The target is a DUF2267 domain-containing protein from Pseudonocardia sp.

Target sequence: MDYQDFLKTVQQVAGNPGGHQIEHVACFTLQTLARRISKGETEDLAPRLPEELRSCIEYAGPPEKFDLDDFLQRLQEHLGVDRRVAEKVAKGTFAALWRAGTKEYTDMRAELPEDFQPLLDEAIGVTS

Starting nanobody, numbered sequentially along the chain: EVQLVESGGGLVQAGGSLRLSCVASGITIAGNFMAWYRQPPGNERDWVATIIRKLIFYADSVKGRFTVSRDNAKNTLYLQMNSLEPEDTATYYCWDEAYRIWGQGTLVTVSS

A model of the two together, with the target as the first chain:
Amino acid sequence: MDYQDFLKTVQQVAGNPGGHQIEHVACFTLQTLARRISKGETEDLAPRLPEELRSCIEYAGPPEKFDLDDFLQRLQEHLGVDRRVAEKVAKGTFAALWRAGTKEYTDMRAELPEDFQPLLDEAIGVTS
Amino acid sequence: EVQLVESGGGLVQAGGSLRLSCVASGITIAGNFMAWYRQPPGNERDWVATIIRKLIFYADSVKGRFTVSRDNAKNTLYLQMNSLEPEDTATYYCWDEAYRIWGQGTLVTVSS
């Protein structure tokens, strides 16, 4: 999936995320995801991303365990946006990941807690 | 001891330039997700720029005027600020996402 198509998908779902560049919000969301899932899964996702965004899903530190609420709170804190905007940013990035690789998305979601699953379903729904 | 220390702030006239440094100790910053934020007097902290490995992103308000760089050998993140405006007056902070730590900040004052 090329860079512009990826960002267009994120933009279509996220809208105008509080004046941030869409590539920044996508990159931060990918980085936050990388902290939550296994290294094996980030290595499988990376080749599906546009080359420009592959560094965003790299994370060398210890895996963290956190739920959807904490995931969204991290987005809110760093982007300076409210919860509604953080949810749209997350959904848009997941929608782009689904389009980039449906198998890799499915494997990724299997590593996430149950509370992520409705948002991940919504992300698939907006790309159809 | 793990810390980030910003320096290089000061008083400068509009149109001037400053280079801020963020020296890390107790951690290695190479390749890390790091960011610059600023807090104008009496306002909330605003995002300025982010670096992840080689990718660099800028807030629209500073794009073209500010440049982020990282010297891995010196374990230092830089913010080169050119064409400074009074609206750039703020305390500037660096942030490391991997360790989730802030620096103490360095004050930049831009006079008209």
């Amino acid at each position: 999936m090329d860079y512009q198509d990826f960002l267009k998908t994120v933009q279509q779902v996220a809208g105008n995320p509080g004046g941030h560049q869409i590539e920044h919000v996508a990159c931060f969301t990918l980085q936050t995801l990388a902290r939550r899932i296994s290294k094996g899964e980030t290595e499988d996702l990376a080749p599906r991303l546009p080359e420009e965004l592959r560094s965003c899903i790299e994370y060398a530190g210890p895996p963290e365990k956190f739920d959807l609420d904490d995931f969204l709170q991290r987005l809110q804190e760093h982007l300076g946006v409210d919860r509604r905007v953080a949810e749209k940013v997350a959904k848009g990035t997941f929608a782009a990941l689904w389009r980039a690789g449906t198998k890799e998305y499915t494997d990724m979601r299997a590593e996430l807690p149950e509370d992520f699953q409705p948002l991940l379903d919504e992300a698939i729904g907006v790309t159809s | 001891e793990v810390q980030l220390v910003e320096s290089g702030g000061g008083l400068v006239q509009a149109g001037g330039s400053l280079r801020l440094s963020c020296v890390a100790s107790g951690i290695t910053i190479a390749g890390n997700f790091m960011a610059w934020y600023r807090q104008p007097p009496g306002n909330e902290r605003d995002w300025v720029a982010t670096i992840i490995r080689k990718l660099i992103f800028y807030a629209d308000s500073v794009k073209g005027r500010f440049t982020v760089s990282r010297d891995n050998a010196k374990n230092t993140l830089y913010l080169q600020m050119n064409s400074l405006e009074p609206e750039d007056t703020a305390t500037y902070y660096c942030w490391d996402e991997a360790y989730r730590i802030w620096g103490q900040g360095t004050l930049v004052t831009v006079s008209s």

All structures and binding effects described here are computed, not measured in a laboratory.

Problem: The starting nanobody is the first reference. Its N32, in CDR1, has no steady contact with the target. What does N32R do?

Solution: N32R is predicted to impair binding. The candidate cannot be placed reliably on the target. A long, charged side chain may disturb the loop, but no lost contact explains the result.

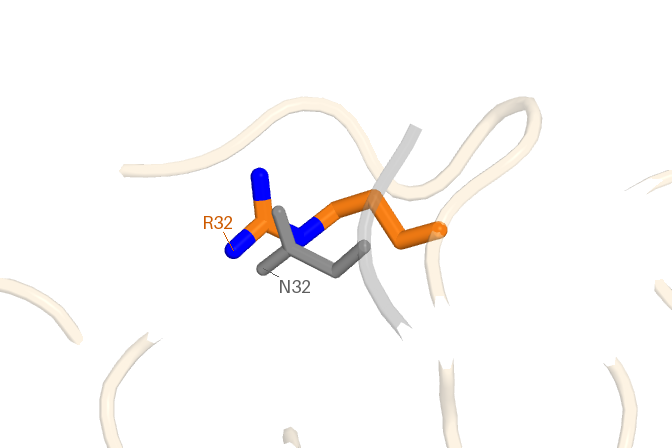
N32R, with no target residue near enough to draw; close-ups show old side chains in gray, new ones in orange and target residues in blue. Here and below, any dashes link polar atoms that lie close in one sampled model; the discussion ignores those that don't recur across predictions.

Problem: W95, in the binder's CDR3, rests against target H78. How does W95L fare?

Solution: It is a poorer predicted binder, with no dependable pose. Leucine probably cannot replace the broad ring as a support for the histidine.

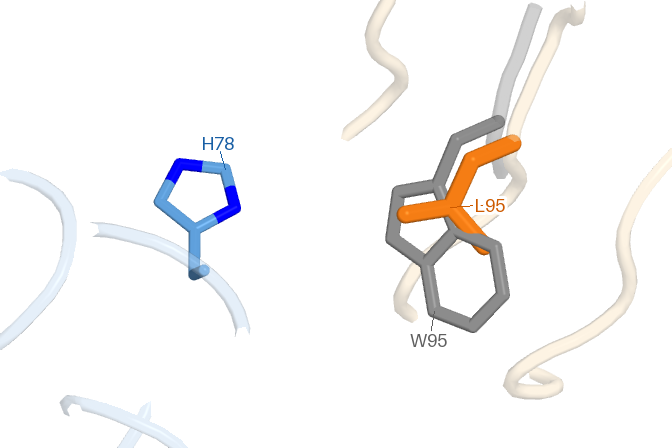
W95L beside target H78.

Problem: Binder F33 in CDR1 touches target F28 and Q31, while R53 in CDR2 touches target S55 and forms a salt bridge with E58. What follows from F33M+R53G?

Solution: The pair is predicted to boost binding greatly, and this candidate becomes the reference. M33 keeps the phenylalanine's partners, G53 only grazes target Y59, and binder I52 gains target C56. The salt bridge appears dispensable. A flexible methionine and a glycine may let the loops settle closer, though neither can be credited alone.

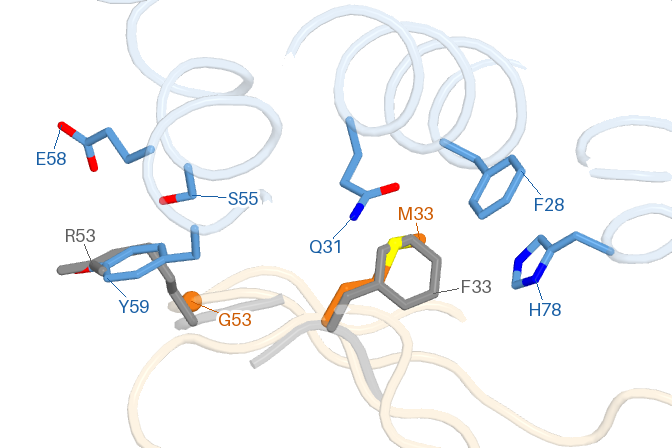
F33M+R53G with target F28, Q31, S55, E58 and Y59.

Problem: Binder K54 in CDR2 brushes target S55. E97 in CDR3 lies against target F28, and its backbone hydrogen-bonds to target R35. What is the effect of K54R+E97I?

Solution: The effect is predicted to be deleterious. R54 finds no steady partner, and I97 touches target F28 and H78 but loses the bond to R35. Removing an acid near that arginine may contribute.

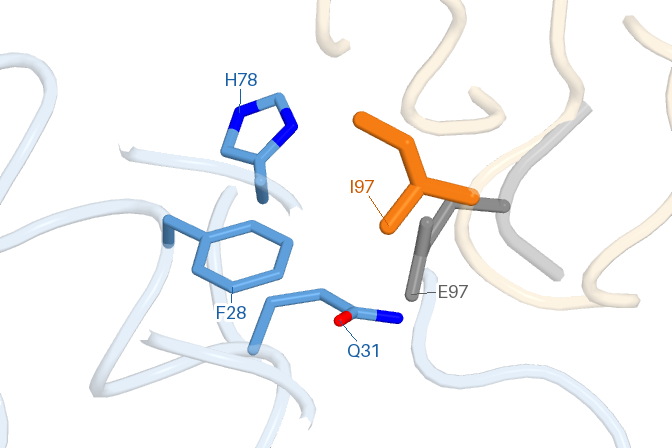
E97I with target F28, Q31 and H78.

Problem: In CDR2, binder T50 hydrogen-bonds to target H24, and L55 sits against target E52. What happens with T50V+L55R?

Solution: Predicted binding diminishes. V50 touches target H24 and H78 but has no hydroxyl to bond with, a plausible cost. R55 reaches target C27 and bonds to the E52 backbone. Binder I52 shifts from target C56 to C27, F28 and Q31, and binder Y58 loses its backbone bond to target Q21.

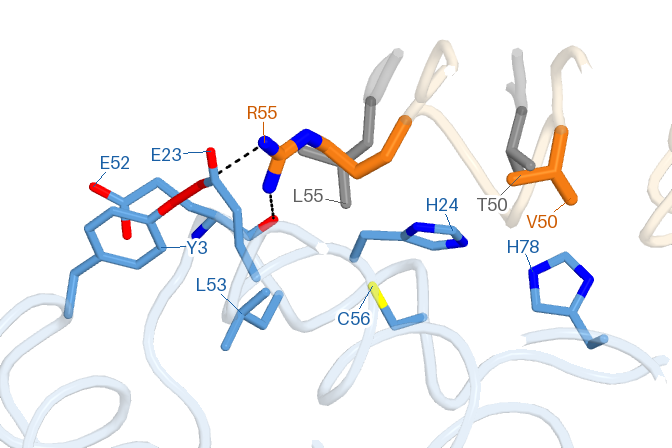
T50V+L55R with target H24, E52, C56 and H78.

Problem: Binder I52 in CDR2 contacts target S55 and C56, and L55 contacts target E52. Does swapping the isomers, I52L+L55I, matter?

Solution: The swap is predicted to be harmful. Binder L52 keeps the same partners, but I55 hardly reaches target E52. Since the chemistry is unchanged, side-chain shape probably matters here.

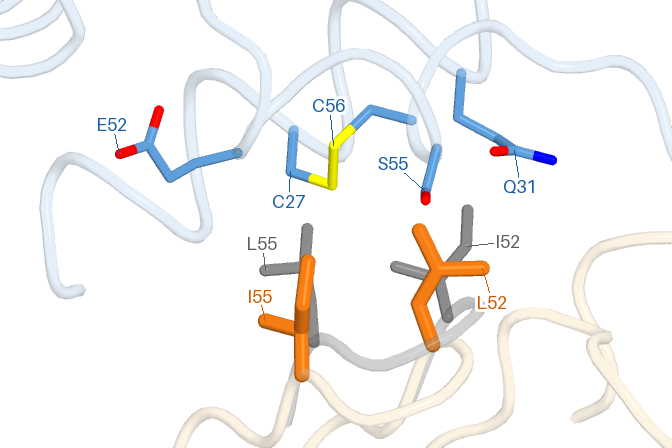
I52L+L55I with target C27, E52, S55 and C56.

Problem: Binder I52 lies against target S55 and C56, and R100 in CDR3 lies against target R74, a like charge. How does I52H+R100Y compare?

Solution: This candidate is a poorer predicted binder. H52 keeps those contacts and bonds to the backbone of both residues, while Y100 touches target R74 and bonds to H78. Binder W95 gains target F28, and E97 gains a bond to target Q31 and a salt bridge with R35. These gains leave the outcome unexplained, although burying polar groups can cost more than their bonds repay.

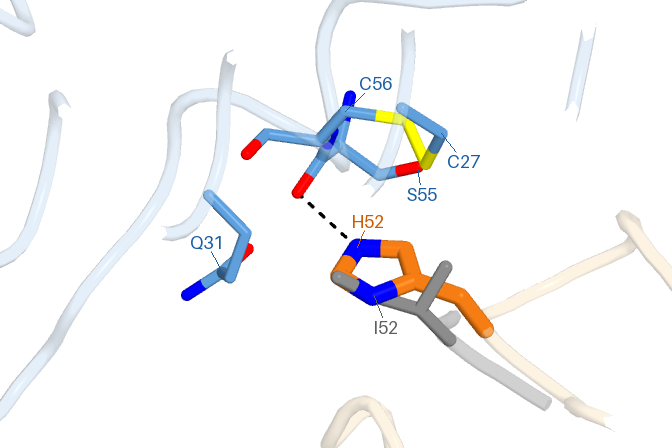
I52H with target C27, Q31, S55 and C56.

Problem: What does I52E do alone, at that same contact with target S55 and C56?

Solution: It is predicted to impair binding severely. The glutamate lies against target C27 and C56, and binder Y58 loses its backbone bond to target Q21. The likely cost is a charge stripped of water beside cysteines that cannot neutralize it.

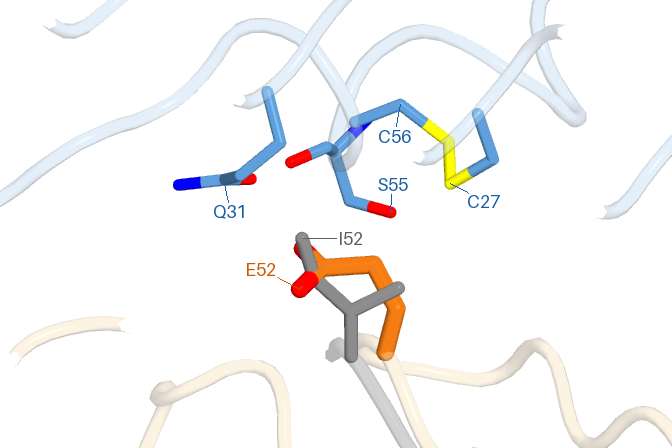
I52E with target C27, Q31, S55 and C56.

Problem: Binder L55 rests on target E52. What comes of L55H?

Solution: The mutation is predicted to be deleterious. H55 touches target C27 and C56 and bonds to S55 and the E52 backbone. Binder T50 gains a bond to target H78, while I52 moves from target C56 to C27. The ring may displace its neighbor from a better fit.

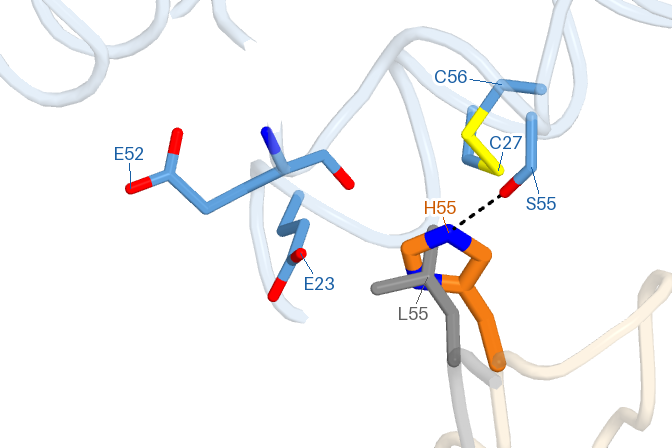
L55H with target C27, E52, S55 and C56.

Problem: The backbone of binder Y58, in CDR2, bonds to target Q21, and R100 sits against target R74. What does the conservative pair Y58F+R100K do?

Solution: It is predicted to diminish binding sharply. F58 only skims Q21, K100 stays near R74's charge without resting against it, and binder I52 trades target C56 for C27. Repulsion without compensating contact may contribute, but the size of the loss is hard to explain.

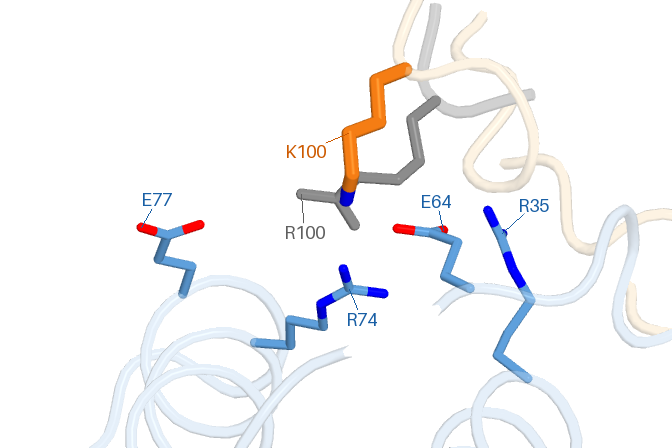
R100K with target R35, E64, R74 and E77.

Problem: Binder F57 in CDR2 covers target E23, H24 and C27. How does F57W fare?

Solution: F57W is predicted to improve binding and is carried into the new reference. Tryptophan keeps those partners and adds both contact and a hydrogen bond with target Q21. Its larger ring, bearing an NH donor, likely covers this helix better, even though binder Y58 gives up its own bond to Q21.

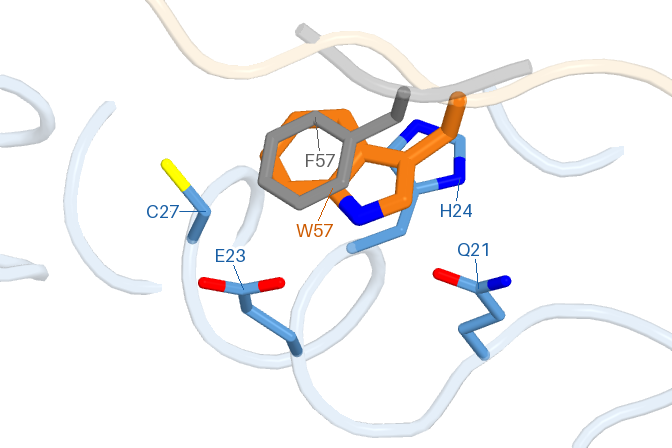
F57W with target Q21, E23, H24 and C27.

Problem: Binder A30 in CDR1 grazes target Y59, and L55 now lightly touches target E23, C27, E52, S55 and C56. What is the result of A30V+L55F?

Solution: The result is a much poorer predicted binder, whose position on the target is uncertain. Both side chains grow, so crowding is a possible cause.

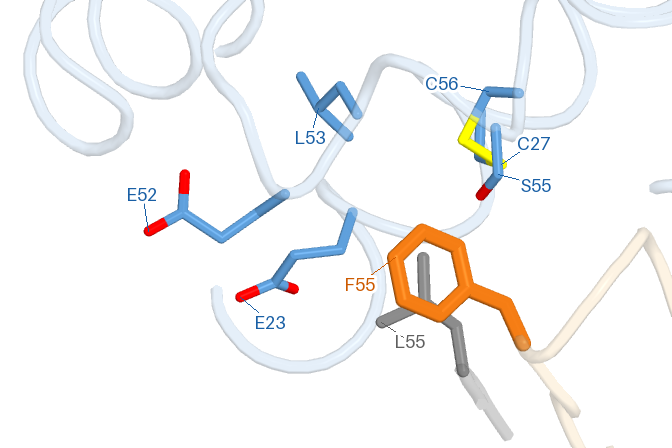
L55F with target E23, C27, E52, S55 and C56.

Problem: With binder A30 grazing target Y59 and R100 against target R74, what does A30V+R100L do?

Solution: The pair is predicted to be harmful. V30 still skims Y59, and L100 leaves R74 for target R35. Binder Y58 regains its bond to target Q21, and W102 meets target H78. Losing the R74 contact may outweigh relieving the repulsion. A pose survives with A30V, hinting that L55F contributes to the previous candidate's uncertain placement.

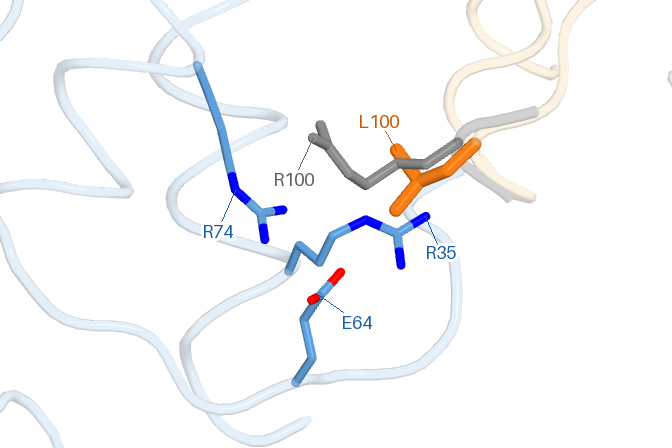
R100L with target R35, E64 and R74.

Problem: Binder W57 bonds to target Q21 and covers E23, H24 and C27, while R100 adjoins target R74. How does W57H+R100D perform?

Solution: Predicted binding is greatly impaired, and no reliable pose emerges. Aspartate could in principle attract R74, but the smaller histidine probably leaves much of the helix uncovered. Either mutation could be responsible.

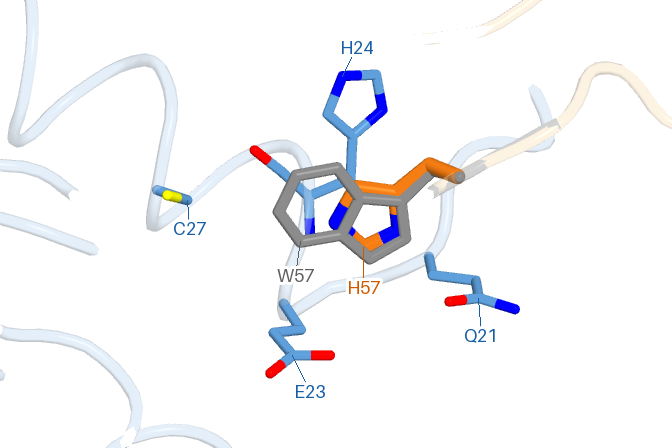
W57H, laid onto the reference pose, with target Q21, E23, H24 and C27.

Problem: Binder I52 now contacts target C27 and C56, with L55 loosely touching the same patch. What happens with the aromatic pair I52F+L55Y?

Solution: It is predicted to diminish binding. F52 spreads over target C27, Q31, S55 and C56, and Y55 touches target E23 and bonds to the E52 backbone. Binder M33 loses target Q31, suggesting that the added bulk displaces a neighbor.

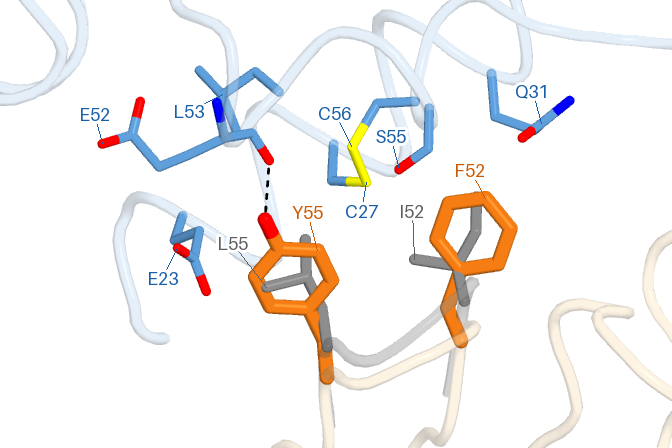
I52F+L55Y with target E23, C27, Q31, E52 and C56.

Problem: In CDR3, binder Y99 rests on target P62 and R100 on target R74. What does Y99R+R100Q bring?

Solution: This is a poorer predicted binder. R99 brushes target R35 and Q100 lies against it, so both former contacts disappear. Binder W95 gains target F28, while E97 moves from F28 to target Q31 and R35. The rearranged loop apparently fails to make up for what it loses.

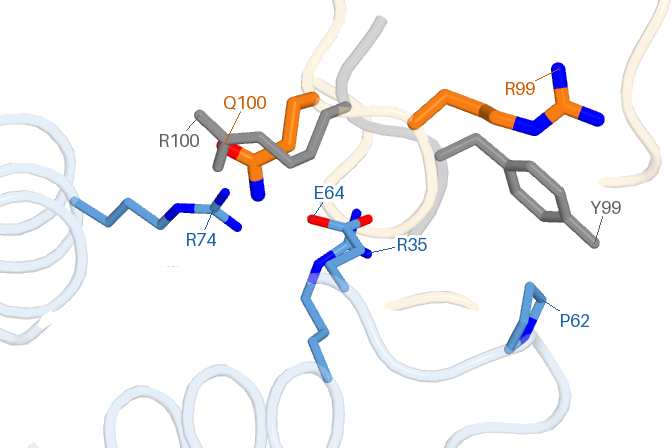
Y99R+R100Q with target R35, P62, E64 and R74.

Problem: In CDR1, binder G31 grazes target Y59, and M33 contacts target C27, F28 and Q31. What is the effect of G31D+M33Y?

Solution: The pair is predicted to be highly beneficial and joins the reference. D31 rests against Y59 and hydrogen-bonds to it. Y33 lies against target F28, Q31 and H78 and bonds to H24 and H78, while binder Y37 loses its bond to the H78 backbone. Tyrosine seems to supply both a ring for packing and a hydroxyl for the histidines, though its share of the gain is not isolated.

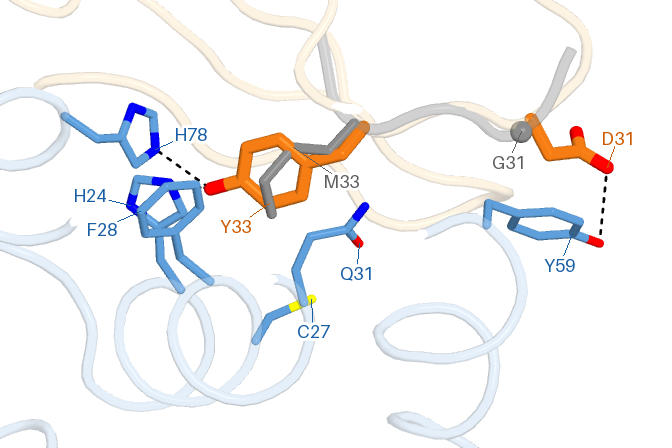
G31D+M33Y with target H24, F28, Q31, Y59 and H78.

Problem: Binder Y33 links target H24 and H78 and touches F28 and Q31, while Y99 now only brushes target R35. How does Y33R+Y99L fare?

Solution: It is predicted to be very harmful, leaving no trustworthy pose. Position 33 is the likelier cause, since arginine puts a charge into a largely aromatic site.

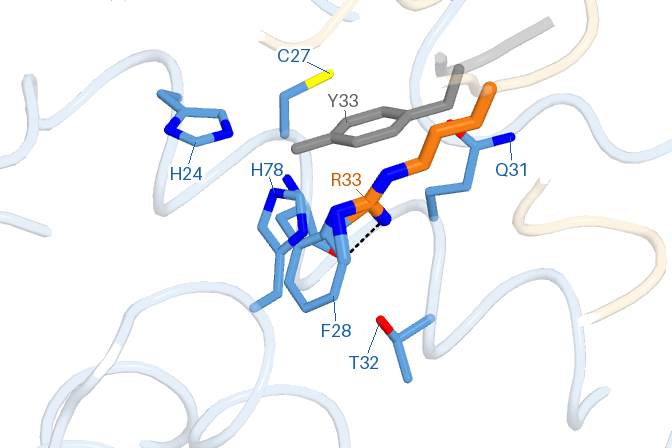
Y33R with target H24, F28, Q31 and H78.

Problem: Binder W57 covers target Q21, E23, H24 and C27, and E97 touches target F28. What does W57H+E97L do?

Solution: The pair is predicted to impair binding heavily, and the candidate cannot be placed with confidence. Both candidates carrying W57H behave this way, which points to a need for the larger ring, although histidine is never tested alone.

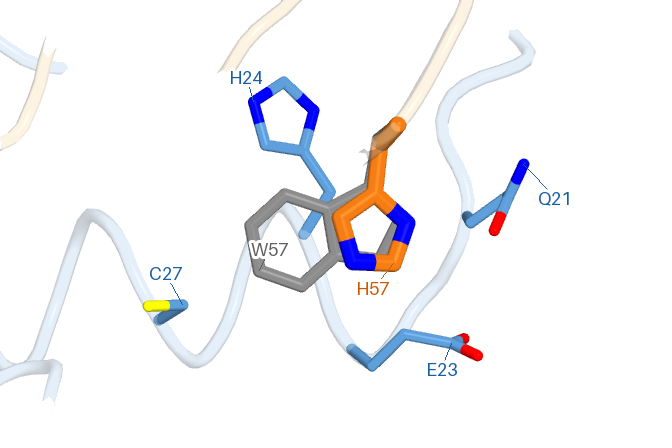
W57H, laid onto the reference pose, with target Q21, E23, H24 and C27.

The best candidate carries G31D+F33Y+R53G+F57W relative to the start. It is a far better predicted binder, with a confidently modelled interface.

Final sequence: EVQLVESGGGLVQAGGSLRLSCVASGITIADNYMAWYRQPPGNERDWVATIIGKLIWYADSVKGRFTVSRDNAKNTLYLQMNSLEPEDTATYYCWDEAYRIWGQGTLVTVSS

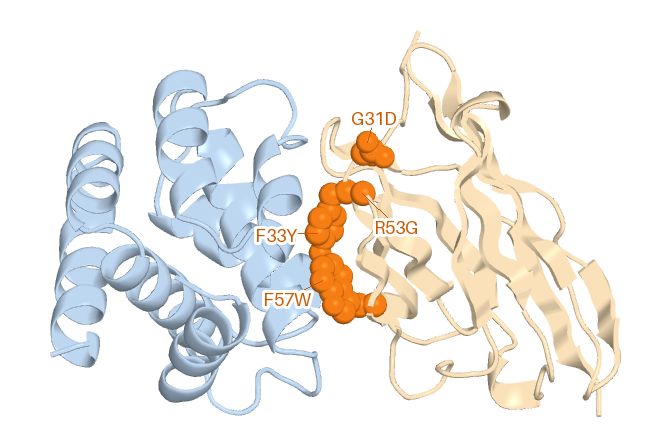
The final complex, with the target in pale blue, the binder in pale orange and side chains that differ from the start as orange spheres.

The predictions favor a binder that covers the target helix running from E23 to Q31 with aromatic side chains and offers hydrogen bonds to target H24 and H78. Tryptophan at binder position 57 covers one end of that helix, and tyrosine at 33 reaches target F28 and both histidines. Binder T50 and framework W47 engage target H24, while framework Y37 bonds to target H78. At the edge, binder D31 bonds to target Y59, and glycine at 53 serves without a salt bridge.

Against target C27 and C56, the predictions favor moderately sized aliphatic residues, isoleucine at binder position 52 with leucine at 55. In CDR3 they favor keeping W95, E97 and R100, the last despite the like charge of target R74, although 97 and 100 are only ever changed alongside other positions. They argue against an acid at 52, arginine at 32 or 33, smaller side chains at 57 or 95, and polar or bulky replacements around the target's cysteines, even when these add hydrogen bonds.